An arginine stands on one of the strands of this target, a carboxypeptidase regulatory-like domain-containing protein from Pirellulaceae, offering both a positive charge and a long hydrocarbon stem. The starting partner is an 82-residue minibinder. All structures and outcomes here come from computation, and no affinity has been measured.

Target sequence: MKLNQSIVSVAMIAALASSSVGCSGRDSTLGQVTGILKLDGEPVPNVSIEFFPIQGRPSLARTNAEGKFVAYYLPNQTGAVAGTHRLEYEFAQAGPDDVKFERPKRRGRKPTSELVMSPSEIEVVAGEDNVFDINLIEQ

Starting binder sequence: RPRPRAGPRYTALAMKNEDALAQGAAESDDLVELLEDALAHVEAGGYTWVTLRMREDEDSPPEVYEVRGSAVARLLELYRRQ

A model of the two together, with the target as the first chain:
Amino acid sequence: MKLNQSIVSVAMIAALASSSVGCSGRDSTLGQVTGILKLDGEPVPNVSIEFFPIQGRPSLARTNAEGKFVAYYLPNQTGAVAGTHRLEYEFAQAGPDDVKFERPKRRGRKPTSELVMSPSEIEVVAGEDNVFDINLIEQ
Amino acid sequence: RPRPRAGPRYTALAMKNEDALAQGAAESDDLVELLEDALAHVEAGGYTWVTLRMREDEDSPPEVYEVRGSAVARLLELYRRQ
């Protein structure tokens, strides 16, 4: 019962998974980006996150009911370009189901507190799974 | 200093339910086309939640809406009547 047989089996499985994940031969410039968004230790659902690189196309994500997200670079391509990204967010609002979309009307004032992302910048490493724990905090 | 790229005017992320990560995405500069593509995801993939991002101005924040997958067909009909 040698460790070598287990290592070989694991390596073969990992190689197959790597081939499946790396469908495009030139997307080594993208890093996969996932994570969770929290406010006061609680997951925050229904938040749209934009990942703005210094150069290149931004990536987009949406938090689920557990505050988790996956970033999309293109409709059929997850990930983000390598490098530093500034993070921006927008809360999703309930959309109508039987009338056209209208712009939300402000109530003439902003909320009494303004939440910011922490970290407000992240580093994406190409060819890797980049996992971030992001918090909304008061300024 | 480079400015953030605005990207498409309209995007959609589709989920199996509110707990799921996005498993389908669409984009277009035309809202009717976006809703058609989102509806195709809903019908083919069984997605029950759709997040729609709508950007009118390149430098303005987007408006973001959460809709039920069942609402997408009704919204499409409303916008086709223009």

That arginine is the target's Arg62. The binder's first two strands and their connecting loop cover the surface around it, from Leu60 to Pro75. Its fourth strand pairs with the target's backbone at Gln93 and Gly95, and its second helix meets the target's Phe101. Every substitution below is made in the binder, on the best design so far.

The first design has proline in place of Ala22 and methionine in place of Ala25. The predicted result is an improvement, and both are kept. Loop position 22 retains its backbone hydrogen bond to the target's Tyr72, while strand position 25 still lies against Tyr72 and Pro75. Proline may stiffen the loop and methionine may cover those rings more fully, but their contributions cannot be separated.

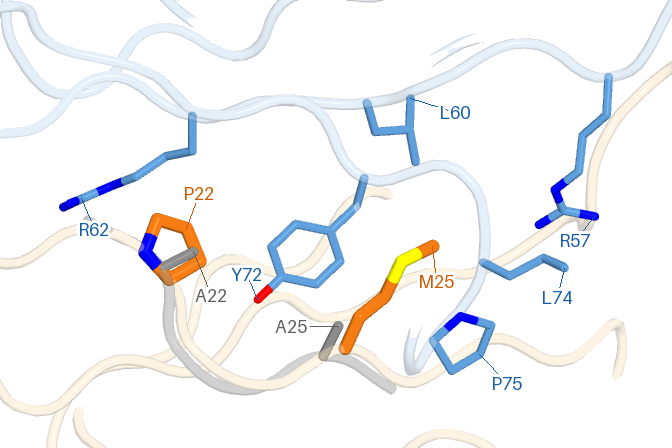
Methionine in place of Ala25 and proline in place of Ala22 near target Arg62, Tyr72 and Pro75, with old side chains gray, new ones orange and target residues blue. Each close-up shows one of several predicted models, with close polar atoms joined by dashes; some don't hold up in repeat predictions, and the text doesn't count them.

With alanine in place of Gly24 and arginine in place of Pro61, the modelled interaction is strengthened, and both carry forward. Position 24 only grazes the target's Tyr72, before and after. Loop residue Arg61 forms a salt bridge with the target's Glu90, which proline hardly reached, a plausible but unproven source of the gain.

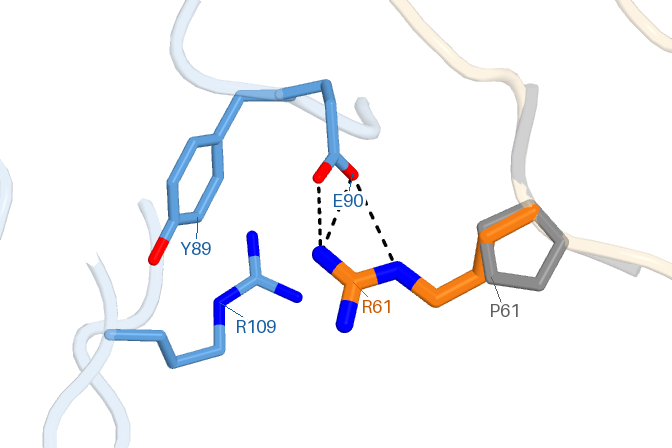
Arginine in place of Pro61, beside target Tyr89, Glu90 and Arg109.

After valine goes in place of both Thr11 and Ala20, predicted affinity is about the same, so neither is kept. Position 11 still rests against the target's Leu60, and position 20 bonds to Arg62 through its backbone, which needs no particular side chain.

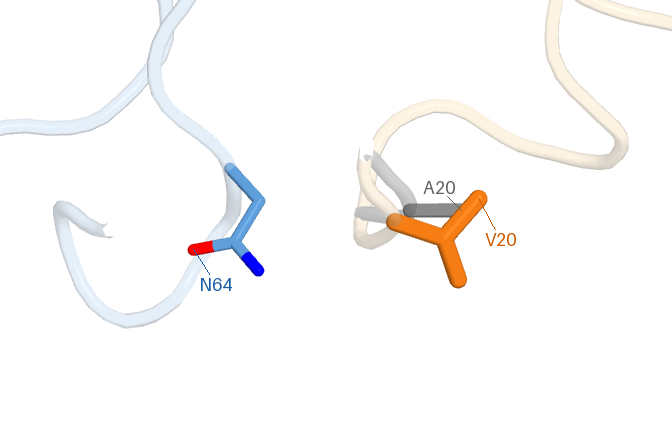
Valine in place of Ala20, near target Asn64.

Alanine in place of Pro4 with glutamate in place of Leu21 is highly unfavorable for predicted binding. Position 4 still touches the target's Phe52. Leu21 nestles among the target's Asn64, Lys68, Phe69 and Val70, whereas glutamate keeps only Asn64, adding a hydrogen bond to it. A charge probably suits this partly nonpolar patch poorly.

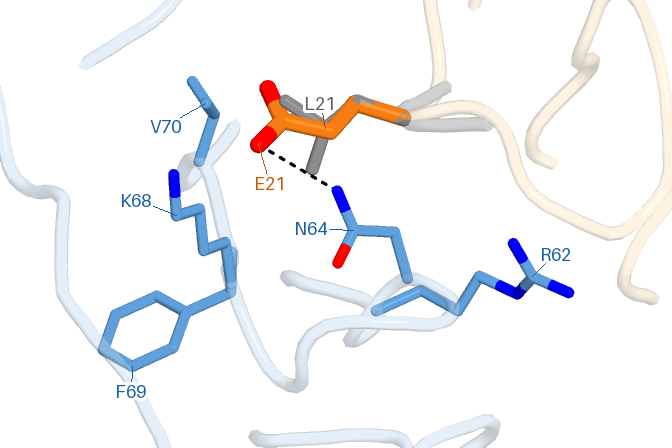
Glutamate in place of Leu21, among target Asn64, Lys68, Phe69 and Val70.

Glycine in place of Ala24 and glutamine in place of Glu63 amount to a neutral change in the prediction and are not adopted. Glutamine keeps the hydrogen bond to the target's Gln93 but leaves Arg103. Neither the charge at 63 nor the methyl group at 24 appears essential.

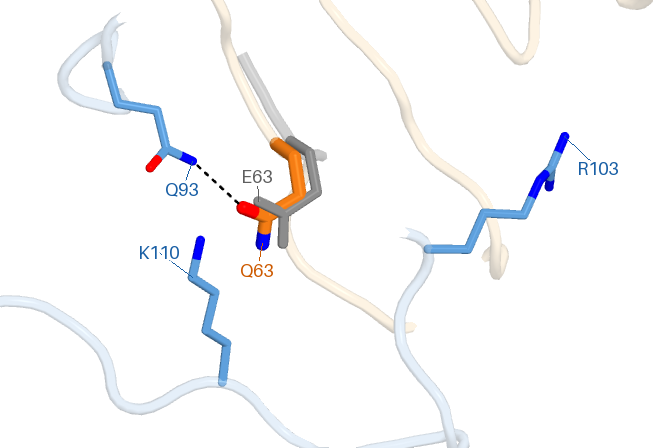
Glutamine in place of Glu63, near target Gln93, Arg103 and Lys110.

In the design with proline in place of Arg3 and serine in place of Asn17, the computed interaction is preserved, and the best design so far stands. Neither original loop residue holds a steady contact, and of the replacements only proline brushes the target, at Arg86.

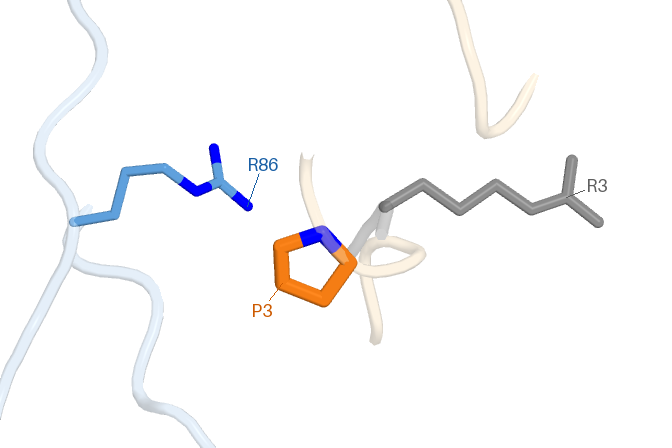
Proline in place of Arg3 near target Arg86, with the old binder laid onto the new pose.

With asparagine in place of Pro62 and phenylalanine in place of Leu75, predicted affinity is lower. The asparagine hydrogen-bonds to the target's Glu50, which proline only skimmed, while the binder's Arg53 loses its salt bridge there. Phe75 adds the target's Pro96 to leucine's contact with Phe101, but the binder's Ala71 leaves Asp97. The larger ring may displace the helix, though either substitution could be responsible.

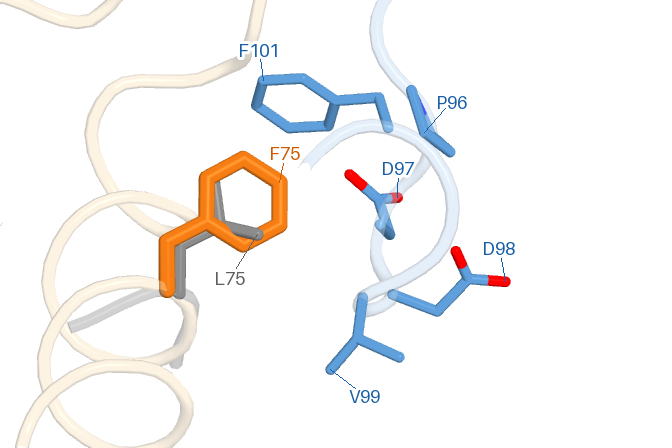
Phenylalanine in place of Leu75, beside target Pro96, Asp97 and Phe101.

Alanine in place of Met25 with threonine in place of Val64 is very unfavorable for predicted binding, and the complex can no longer be modelled with confidence. Met25 covers the target's Tyr72 and Pro75, and Val64 sits against Ser48, Glu90 and Ala92. There are no reliable new contacts to compare, but the starting design accommodates Ala25, which casts suspicion on threonine's hydroxyl in a close-fitting site.

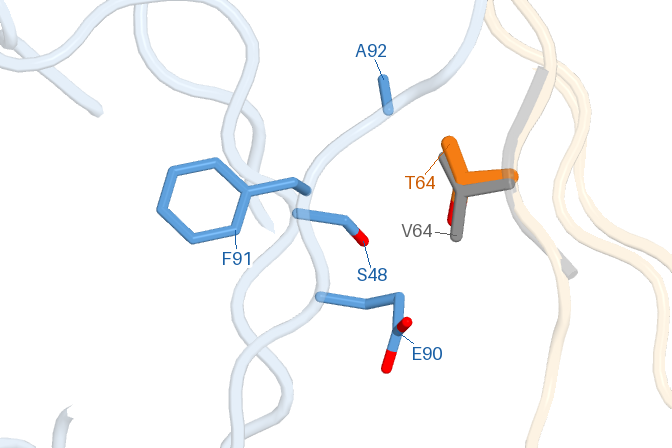
Threonine in place of Val64 near target Ser48, Glu90 and Ala92, with the variant laid onto the earlier design's pose.

Asparagine in place of Ala6 and phenylalanine in place of Ala14 give a predicted improvement, and both are retained. Position 6 remains at the fringe of the target's Gly56 to Pro58 loop, and position 14 has no steady contact either way. Elsewhere, the binder's Met25 reaches Leu74 and its Glu66 bonds to Asn46. The substituted residues' own contacts do not explain the gain.

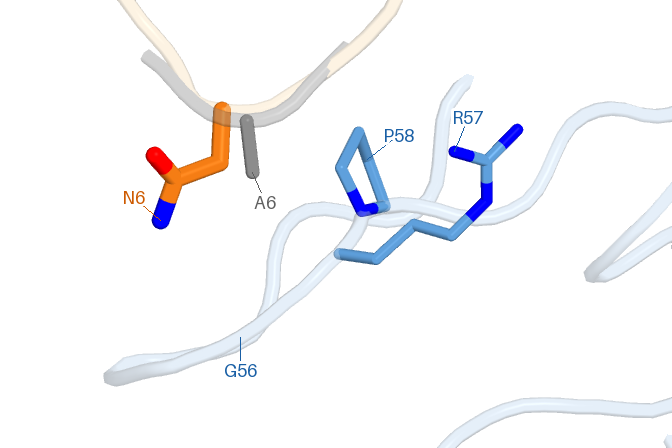
Asparagine in place of Ala6, near target Gly56, Arg57 and Pro58.

With valine in place of Gly7 and glutamate in place of Met15, the modelled interaction is greatly weakened. Valine makes fuller contact with the target's Pro58, and glutamate adds a salt bridge to methionine's contact with Arg62, but the binder's Leu13 parts from Leu60. Stripping water from glutamate may cost more than the bridge returns, or valine may strain a loop that needs glycine.

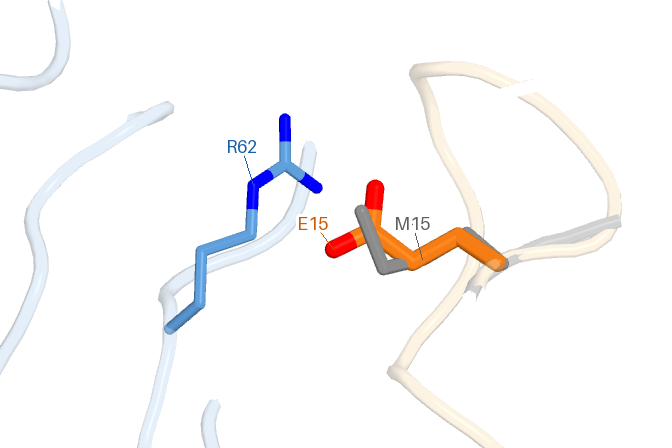
Glutamate in place of Met15, beside target Arg62.

After alanine goes in place of Asn6 and proline in place of Arg61, predicted affinity is essentially unchanged, and the best design so far stays. These reversions leave position 6 peripheral and remove the salt bridge to the target's Glu90. That bridge therefore looks dispensable, and the earlier gain with Asn6 may owe more to an indirect effect of Phe14.

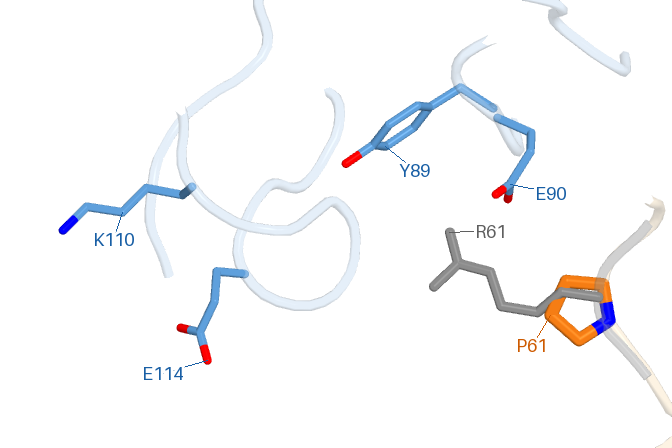
Proline in place of Arg61, near target Tyr89 and Glu90.

Phenylalanine in place of Ala24 with aspartate in place of Glu66 is unfavorable for predicted binding. Phe24 finds the target's Asn76. Asp66 keeps the salt bridge to Arg62 and the backbone pairing but loses Asn46 and Ala92, suggesting that glutamate's extra reach matters.

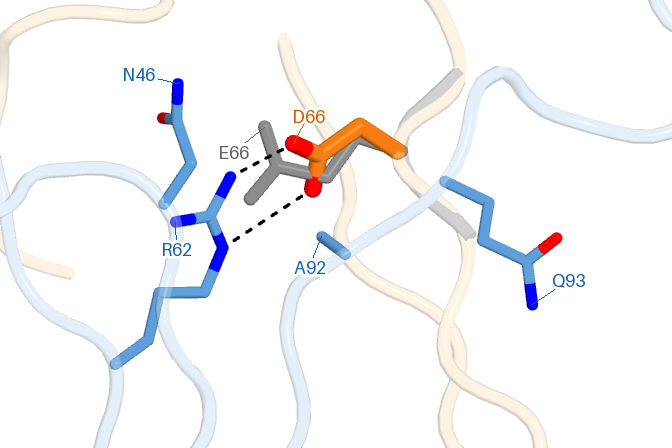
Aspartate in place of Glu66, among target Asn46, Arg62, Ala92 and Gln93.

Glutamine in place of Met15 and tryptophan in place of Glu27 bring a predicted setback. Glutamine stays against the target's Arg62 and adds a hydrogen bond. Tryptophan lies across Arg57, Leu74 and Pro75 but forfeits glutamate's salt bridge to Arg57. That loss may matter, and position 15 may again prefer a nonpolar side chain.

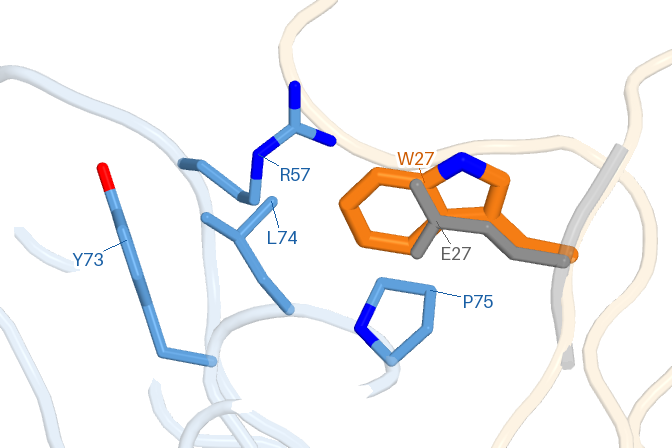
Tryptophan in place of Glu27, beside target Arg57, Leu74 and Pro75.

With serine in place of Asp19 and tyrosine in place of Arg53, the computed interaction is maintained, and neither is adopted. Serine keeps the backbone bond to the target's Ala65. Tyrosine gives up the salt bridge to Glu50 but still bonds to Ser48 and touches Leu60, so this strand position seems not to require a charge.

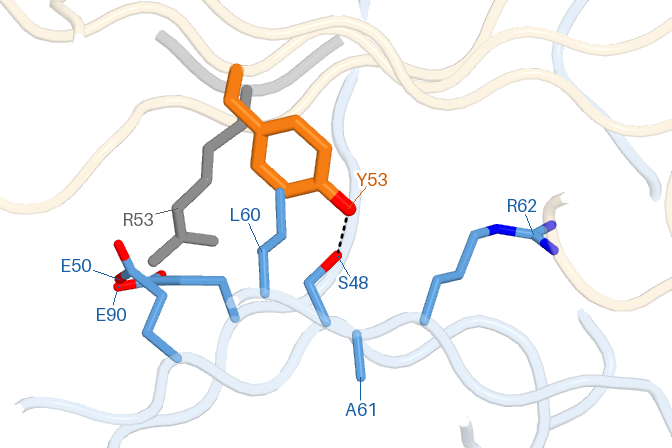
Tyrosine in place of Arg53, near target Ser48, Glu50 and Leu60.

After lysine goes in place of Glu18 and alanine in place of Val64, predicted affinity falls. Position 18 keeps its backbone bond to the target's Arg62. Ala64 still pairs with Gln93 and touches Ala92, but no longer reaches Ser48 or Glu90. It probably underfills the site, although the charge reversal could also contribute.

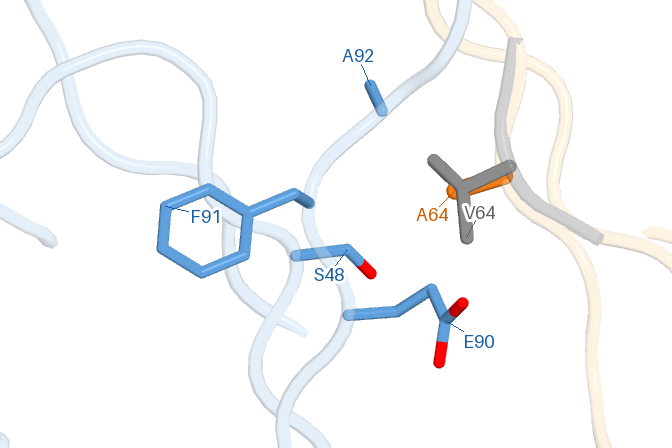
Alanine in place of Val64, near target Ser48, Glu90 and Ala92.

Histidine in place of Asp19 with phenylalanine in place of Pro22 is strongly unfavorable for predicted binding. Histidine trades the backbone bond to the target's Ala65 for bonds to the target's Asn64 and Glu66. Phe22 loses proline's Arg62 contact and backbone bond to Tyr72, and binder positions 18 and 20 both let go of Arg62. The whole loop appears to be reshaped.

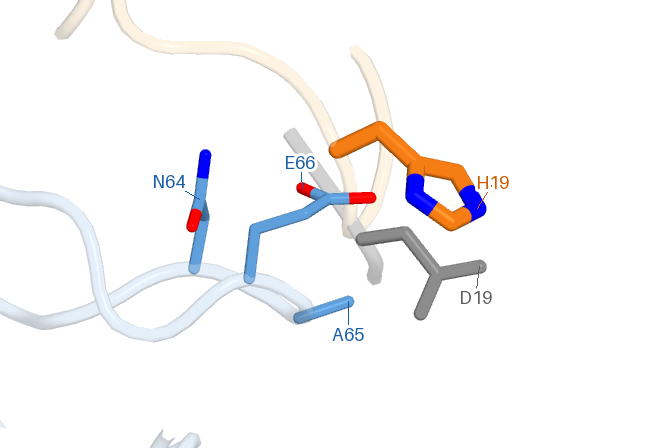
Histidine in place of Asp19, beside target Asn64, Ala65 and Glu66.

The best design overall carries Asn6, Phe14, Pro22, Ala24, Met25 and Arg61. It has a confidently modelled interface and is predicted to bind far better than the start.

Final binder sequence: RPRPRNGPRYTALFMKNEDALPQAMAESDDLVELLEDALAHVEAGGYTWVTLRMREDEDSRPEVYEVRGSAVARLLELYRRQ

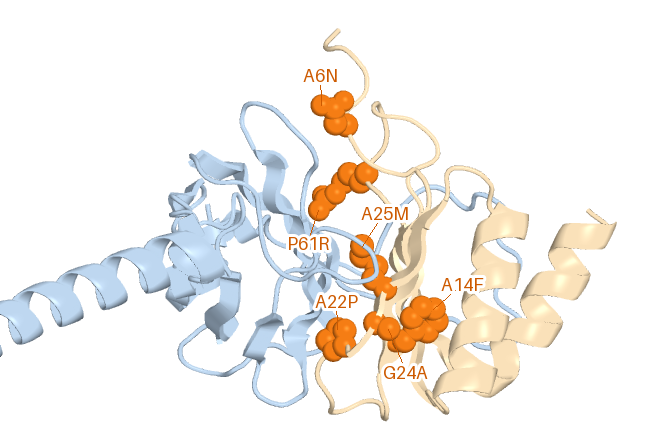
The final complex, with the target pale blue, the binder pale orange and side chains that differ from the start as orange spheres.

The predictions favor nonpolar side chains at the main contacts: Met15 against the target's Arg62, Leu21 by Phe69, Met25 over Tyr72 and Pro75, and Val64 beside Ala92. They favor a loop from binder positions 18 to 22 that keeps its backbone bonds to Arg62, Ala65 and Tyr72, with a compact residue such as proline at 22. Glutamate suits binder position 27, facing Arg57, and position 66, reaching both Arg62 and Asn46, while leucine suits position 75 against Phe101. The charges at binder positions 53, 61 and 63 look optional.

The predictions disfavor polar replacements at 15, 21 and 64, shorter side chains at 64 and 66, and bulky rings at 22, 27 and 75. Because every substitution has a partner, these assignments remain inferences. Across the designs, a new hydrogen bond or salt bridge is not predicted to make up for disturbed nonpolar contacts or backbone bonding.